The target is a lysozyme inhibitor LprI-like N-terminal domain-containing protein from Rhodomicrobium: MRIFFAFFICMAASSHARAEEVRQPLDACLDKAMSTAATVDCIGRDFERNDAELNRIYKTLLEKNSSEDDAQEIRGRLIESQRAWLKFRDTNCNWRGSVMLGGTGEKVIVSGCVNQMTIDRVKELKAD

The starting design was a 73-residue minibinder: RDEALFEALNIFFAHLQRLLEKHGMSLEEAVEEFKDMIFGSPSNAPQVLEYLRETDVISPELREALIEELESQ

Here is the predicted structure of the unmutated complex.
């Protein structure tokens, strides 16, 4: 079991190395999905996890440098950056969903885009 | 290149490939399912075509059939 699981991950990793740690629960859900609606549900569950992690990292950054006037300015810039980023994520992914506008795949593209941008933002804020 | 769009496309086309490989869908049925999923938005075809030319998430046979379908629109 363990050897075969590692082998499959290695083969998949040739195409998807960046998402390896987050991908196992999503991949297991997607493997059983028989419709675009089920696929969107899988993505939605993964998004809930990633959104919670984003919020946790963001709150950690807000608390960092807390005691000076410059700390207040730095926190204000972070707040504005995050607010703008959230708006951009949502409007960008709606626009990207236009590749399948009106089709049953549109929600897969929109929700997948939102989830991936959230994963990437978590990585970006952690590296700060 | 928009990495978030391409990862969403990976999920979409992996789903289509799984229908073909694991759930008994023929190549022709997969093309028809694809047509239902994209619902005639040809103004956005260039980004999907760019993806299809680069992807290895789907078989070469499916990839070629989908590119031909998009180019015929």
């Amino acid at each position: 079991m363990r050897i075969f699981f590692a082998f499959f991950i290695c083969m998949a990793a040739s195409s998807h190395a960046r998402a390896e740690e987050v991908r196992q629960p999503l991949d297991a859900c997607l493997d059983k999905a028989m419709s675009t609606a089920a696929t969107v549900d899988c993505i939605g569950r993964d998004f809930e996890r990633n959104d919670a992690e984003l919020n946790r990292i963001y709150k950690t950054l807000l608390e960092k440098n807390s005691s000076e006037d410059d700390a207040q300015e730095i926190r204000g810039r972070l707040i504005e950056s995050q607010r703008a980023w959230l708006k951009f994520r949502d409007t960008n992914c709606n626009w990207r969903g236009s590749v399948m506008l009106g089709g049953t795949g549109e929600k897969v593209i929109v929700s997948g885009c939102v989830n991936q941008m959230t994963i990437d933002r978590v990585k970006e804020l952690k590296a700060d | 290149r928009d990495e978030a769009l391409f990862e969403a496309l990976n999920i979409f086309f992996a789903h289509l490939q799984r229908l073909l490989e694991k759930h008994g869908m023929s190549l022709e049925e997969a093309v028809e399912e694809f047509k239902d999923m994209i619902f005639g938005s040809p103004s956005n075809a260039p980004q999907v075509l760019e993806y299809l030319r680069e992807t290895d998430v789907i078989s070469p046979e499916l990839r070629e059939a989908l590119i031909e379908e998009l180019e015929s629109q």

The binder's first helix lay across a largely nonpolar patch that included target Leu30, Ile43, Met100, Ile109, Gly112 and Cys113, with binder Asp2 salt-bridged to target Arg96. Its second and third helices, and the loop between them, followed the target from Ser98 to Gly105. All structures and binding effects here were computed rather than measured, and could be mistaken. Every substitution was in the binder, and each mutant was built on the best design so far.

## Mutant 1: His15→Leu/Gln47→Leu

His15, in the first helix, rested against target Met34 and Ser35. Gln47, in the third, touched target Val99 and hydrogen-bonded to Arg96. In the prediction, replacing both left the binder far less sticky toward the target. No reliable complex emerged, so the cause remained unclear.

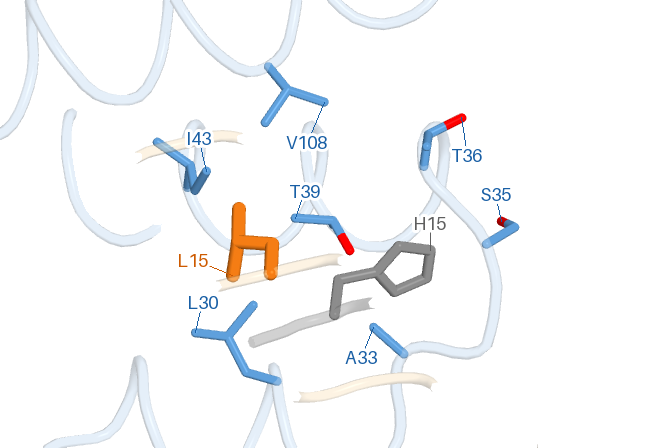
His15→Leu, with the old side chain gray, the new one orange and target residues, including Ser35, Thr36 and Thr39, blue. Throughout, dashed lines are the polar contacts of just the one model drawn; the text counts only contacts that most of the models share.

## Mutant 2: Arg18→Glu/Gln47→Arg

Arg18, in the first helix, lay against target Leu30 and Asp31 and hydrogen-bonded to the Leu30 backbone. With it and Gln47 changed, binding was expected to fall sharply. The binder could not be placed with confidence, but like charges may have met: Glu18 near target Asp31, and Arg47 near target Arg96.

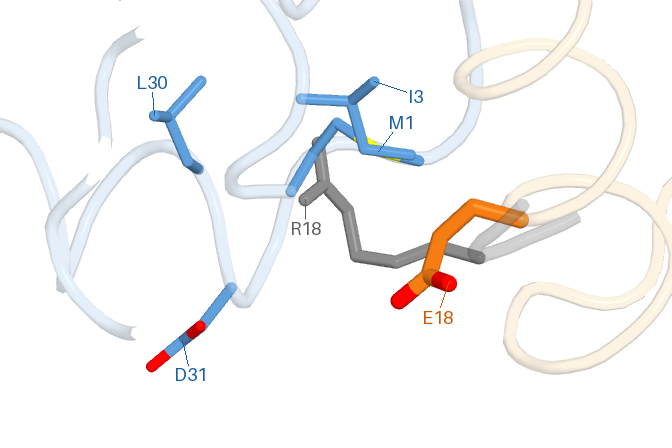
Arg18→Glu with target Leu30 and Asp31.

## Mutant 3: Ala4→Ser/Ile38→Phe

Ala4, early in the first helix, touched target Cys113, Gln116 and Met117, while Ile38, in the second, met target Met100. Set against the starting design, this mutant had inferior predicted binding. Phe38 still reached Met100, but Ser4 kept only Cys113. A hydroxyl may suit that snug spot poorly, though the larger ring could also have contributed.

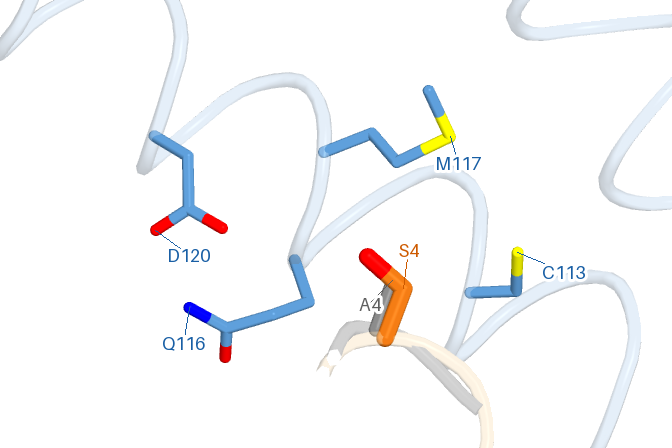
Ala4→Ser with target Cys113, Gln116 and Met117.

## Mutant 4: Leu5→Arg/Ala8→Met

In the first helix, Leu5 leaned on target Arg96, and Ala8 sat over target Ile109 and Gly112. So altered, the binder was predicted to bind less strongly. Arg5 found no steady partner, Met8 reached target Arg96, Ile109 and Cys113, and the binder shifted, losing the Asp2 salt bridge. Either repulsion from target Arg96 or extra bulk at position 8 could have moved it.

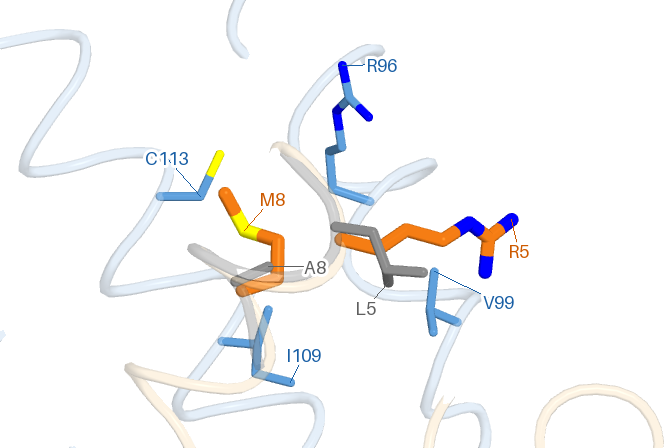
Leu5→Arg/Ala8→Met with target Arg96, Ile109 and Cys113, the old binder overlaid on the new pose.

## Mutant 5: Leu9→Ile/Gln47→Met

Leu9, in the first helix, touched target Ile109, and Gln47 spanned target Arg96 and Val99. These substitutions made the modelled binding worse. Ile9 kept its contact, while Met47 stayed on Val99 without the hydrogen bond to Arg96. That loss may have mattered, as may isoleucine's weaker preference for helices.

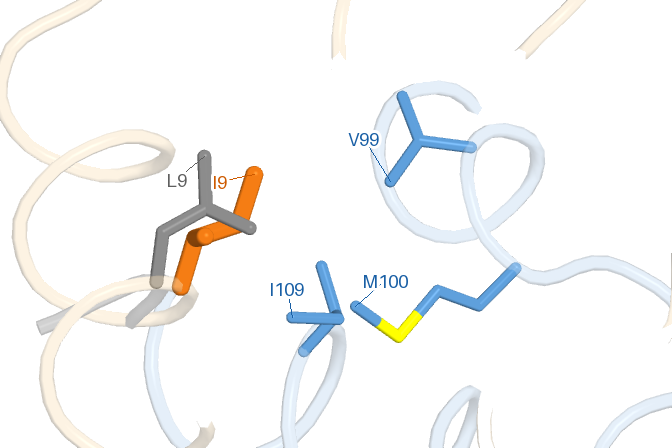
Leu9→Ile with target Val99, Met100 and Ile109.

## Mutant 6: Ile11→Met/Met37→His

Ile11, in the first helix, nestled against target Leu30 and Ile43. Met37, in the second, touched target Thr36 and made backbone hydrogen bonds with Thr104 and Gly105. With both replaced, the target was predicted to be engaged far worse. There was no trustworthy arrangement to inspect, so disturbed hydrophobic packing is only a guess.

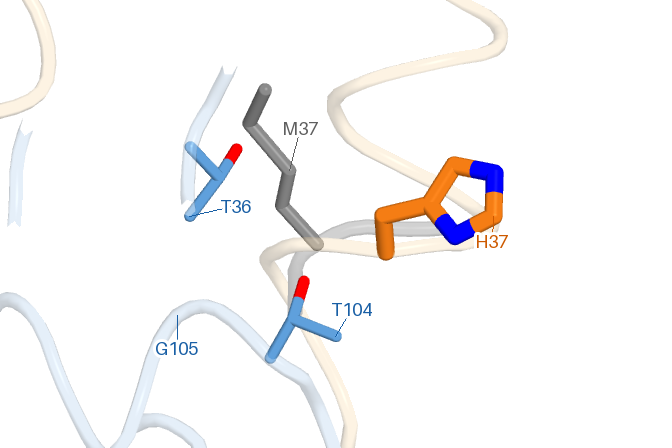
Met37→His with target Thr36, Thr104 and Gly105.

## Mutant 7: Phe12→Leu/Ala14→Pro

Midway along the first helix, Phe12 contacted target Met100, Gly105 and Val108, whereas Ala14 had no steady partner. The pair weakened the binder's computed hold. Leu12 kept the same neighbours, but the binder moved and Asp2 parted from target Arg96. Proline, which interrupts helical hydrogen bonding, was the likelier cause.

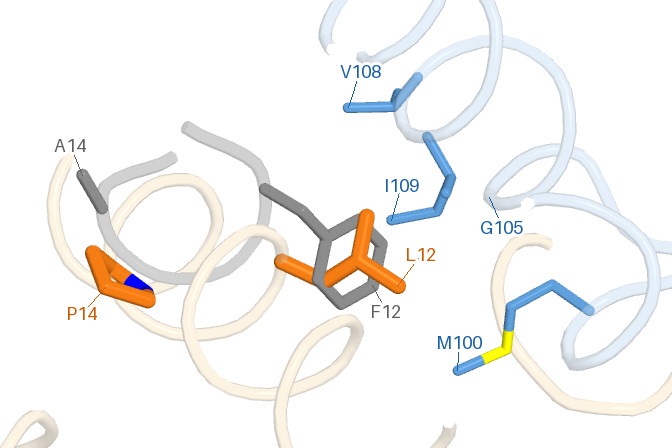
Phe12→Leu/Ala14→Pro with target Met100, Gly105 and Val108.

## Mutant 8: Ala8→Val/Met37→Phe

Ala8 faced target Ile109 and Gly112, and Met37 lay by target Thr36, Thr104 and Gly105. Once both were enlarged, binding was expected to decrease steeply. No dependable complex was obtained. Crowding seemed plausible, since a methyl group lying against a helical glycine leaves little room for branching.

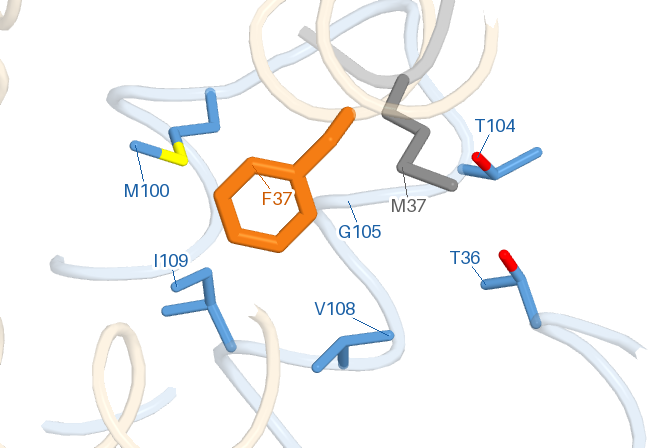
Met37→Phe with target Thr36, Thr104 and Gly105.

## Mutant 9: Leu5→Phe/Glu7→Thr

Leu5 touched only target Arg96, and nearby Glu7 touched target Gln116. Compared with the starting design, predicted binding was superior, and both substitutions were carried forward. Phe5 covered target Val99 and Ile109 as well as Arg96, Thr7 kept Gln116, and binder Asp2 gained a hydrogen bond to target Asn92. The ring's broader nonpolar contact is an attractive explanation, but its effect was not separated from that of Thr7.

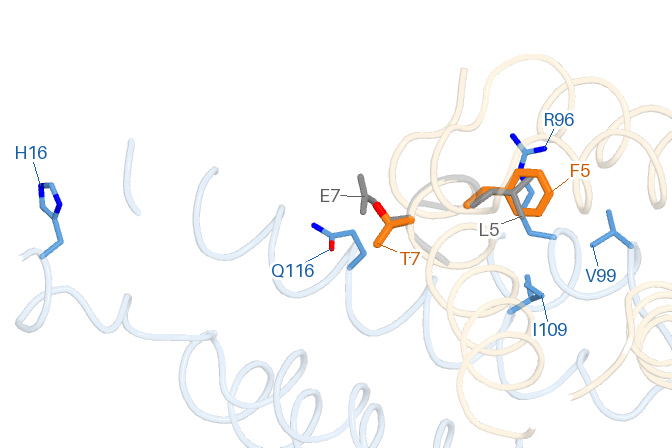
Leu5→Phe/Glu7→Thr with target Arg96, Val99, Ile109 and Gln116.

## Mutant 10: Phe5→Tyr/Ala8→Glu

Phe5 lay on target Arg96, Val99 and Ile109, and Ala8 now touched target Cys113 besides Ile109 and Gly112. With both made more polar, the binder was predicted to bind much less strongly than the best design so far. Its placement was uncertain. Burying a carboxylate at position 8 would probably be costly, so tyrosine itself could not be judged.

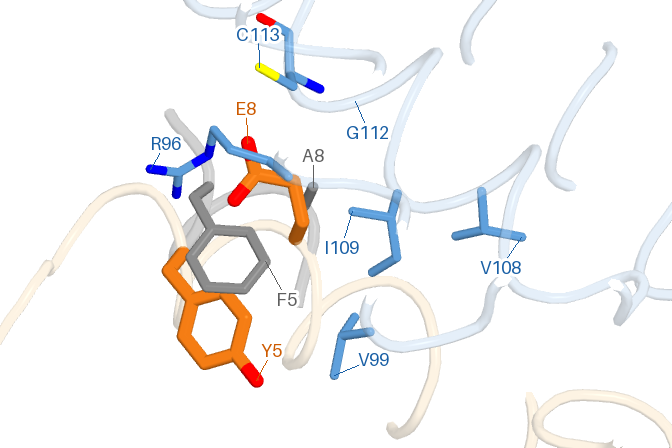
Phe5→Tyr/Ala8→Glu with target Arg96, Ile109, Gly112 and Cys113.

## Mutant 11: Ala8→Thr/Asn44→Pro

Ala8 was changed along with Asn44, a third-helix residue that hydrogen-bonded to the backbone of target Ser98 and Val99. This made computed binding far worse. Thr8 hydrogen-bonded to the backbone of target Gly112 and Cys113, but Pro44 made no lasting contact, and binder Ala4, Ile11 and Phe12 each lost a packing partner. The new bonds apparently could not offset those losses.

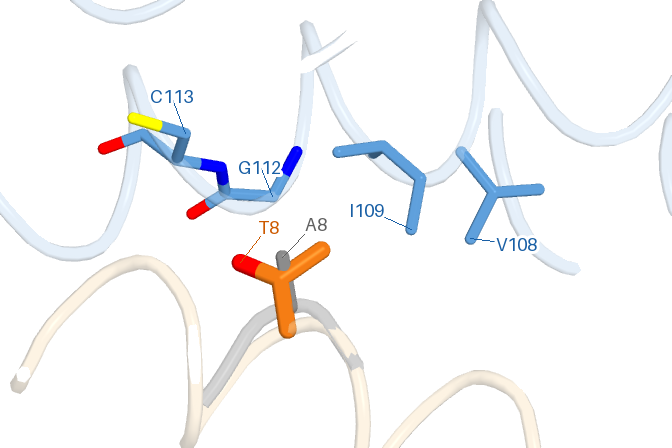
Ala8→Thr with target Ile109, Gly112 and Cys113.

## Mutant 12: Arg18→Thr/Leu19→Met

Arg18 held target Leu30 and Asp31, while its neighbour Leu19 only grazed target Met34. With these substitutions in place, modelled engagement was much poorer. Met19 remained marginal, Thr18 lost steady contact, and binder Met37 and Asn44 lost hydrogen bonds to the target backbone. Threonine, like glutamate earlier, lacks arginine's reach and positive charge, which may explain both results.

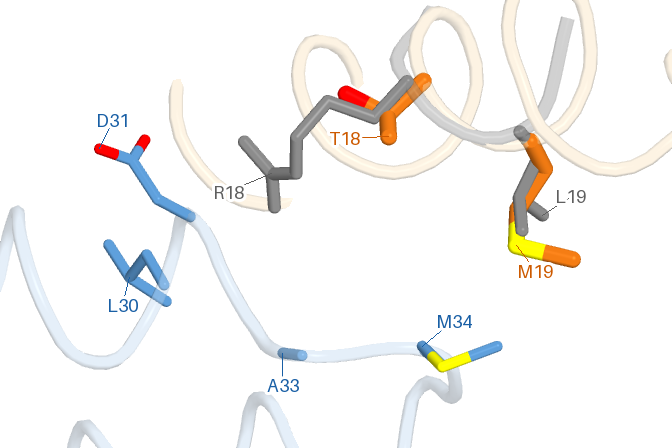
Arg18→Thr/Leu19→Met with target Leu30, Asp31 and Met34.

## Mutant 13: Phe12→Leu/Met25→Ile

Phe12 at this stage touched target Met100 and Gly105, while Met25, in a binder loop, had no steady target contact. The pair rendered the binder far stickier in the prediction, and this became the best design so far. Leu12 added target Val108 and Ile109, binder Phe13 reached target Met100, and binder Asp36 took over from Met37 in bonding to the target Thr104 backbone. Leucine may fit this hollow better than a ring, which would point to proline in mutant 7. However, the backgrounds differed, and Ile25 may have helped indirectly.

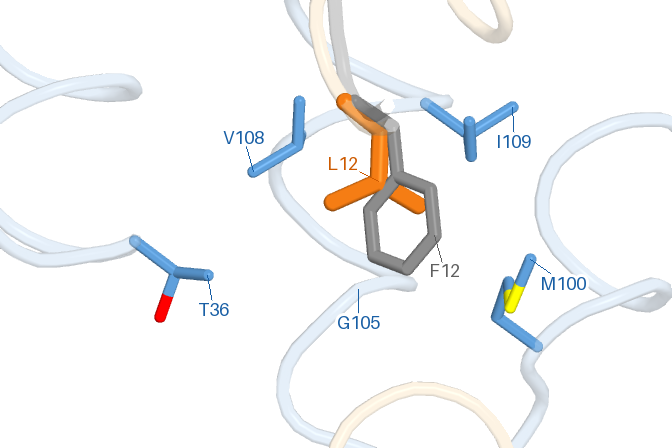
Phe12→Leu with target Met100, Gly105, Val108 and Ile109.

## Mutant 14: Ala4→Met/His15→Val

Ala4 sat against target Cys113 and Gln116, and His15 against target Met34 and Ser35. Binding was expected to drop far below that of the best design so far. Val15 kept both partners, but Met4 lay on target Arg96 and Cys113, while binder Asp2 and Phe5 lost their packing against Arg96. The longer side chain may have displaced them, and valine is also a poor helix former.

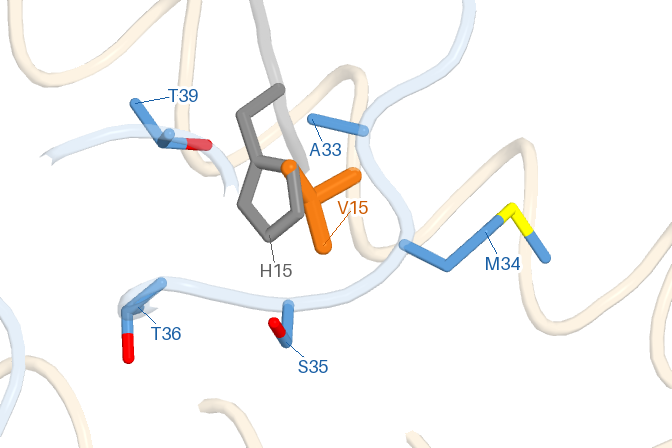
His15→Val with target Met34, Ser35 and Thr36.

## Mutant 15: Ala4→Met/Leu19→Met

The same change at Ala4 was paired with one at Leu19, which now rested on target Met34. Against the best design so far, predicted binding was markedly inferior. Met4 touched target Gln116 and Met117, Met19 kept Met34, and binder Ala8 lost target Cys113. These modest changes hardly explained so large a drop, although each substitution had already appeared in a mutant that fared badly.

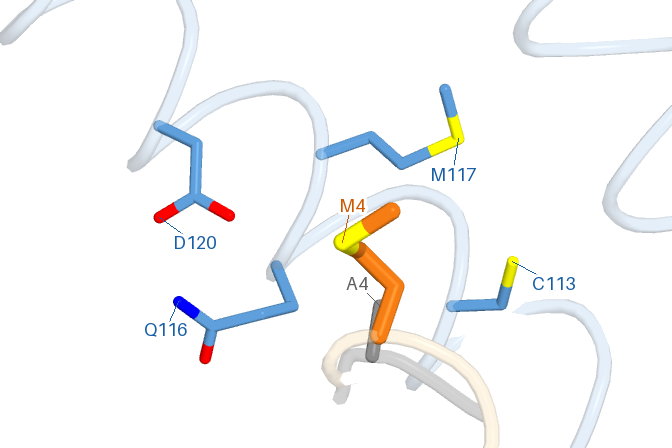
Ala4→Met with target Cys113, Gln116 and Met117.

## Mutant 16: Phe39→Pro/Gln47→Leu

Phe39, in the loop after the second helix, lay on target Gly102 and Gly103, and Gln47 by now touched only target Val99. With both replaced, the target was predicted to be engaged about as well as before, and neither substitution was kept. Pro39 added target Leu101, while Leu47 merely brushed Val99. Both positions may be tolerant, or a gain and a loss may have cancelled.

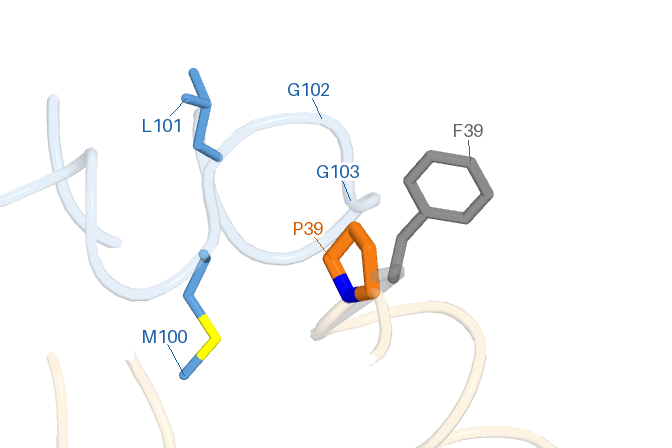
Phe39→Pro with target Leu101, Gly102 and Gly103.

## What this target wants

The best design overall was mutant 13, carrying Leu5→Phe/Glu7→Thr/Phe12→Leu/Met25→Ile, with predicted binding far better than at the start and a confidently modelled interface.

Its sequence: RDEAFFTALNILFAHLQRLLEKHGISLEEAVEEFKDMIFGSPSNAPQVLEYLRETDVISPELREALIEELESQ

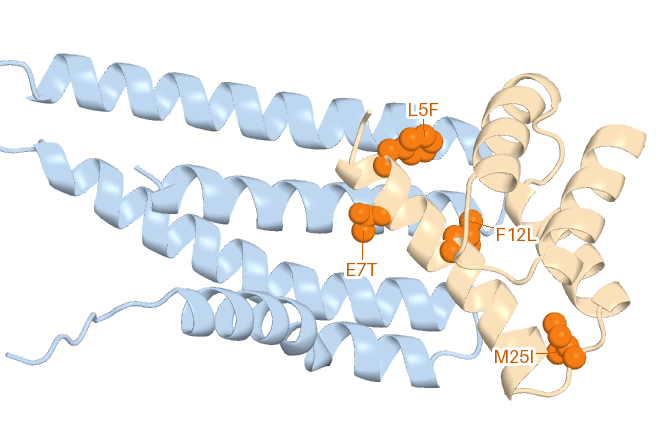
The final complex, with the target pale blue, the binder pale orange and side chains that differ from the start as orange spheres.

The predictions favor a first helix whose nonpolar face closely matches the target's contours. That means phenylalanine at binder position 5, across target Arg96, Val99 and Ile109, and leucine at 12, among target Met100, Gly105, Val108 and Ile109. Positions 4 and 8, close against the target helix bearing Cys113, appear to need something as small as alanine, since every mutant that changed either lost ground.

Around that core, the predictions favor keeping binder Leu9, Ile11, His15, Met37 and Ile38 for packing, along with the polar anchors: Asp2 to target Arg96, Arg18 to the target Leu30 backbone, and Asn44 to the target Ser98 backbone. They argue against bulk or polarity at positions 4 and 8, like charges beside target Arg96 or Asp31, and proline in the helices. Because the substitutions always came in pairs, each of these single-position preferences remains an inference.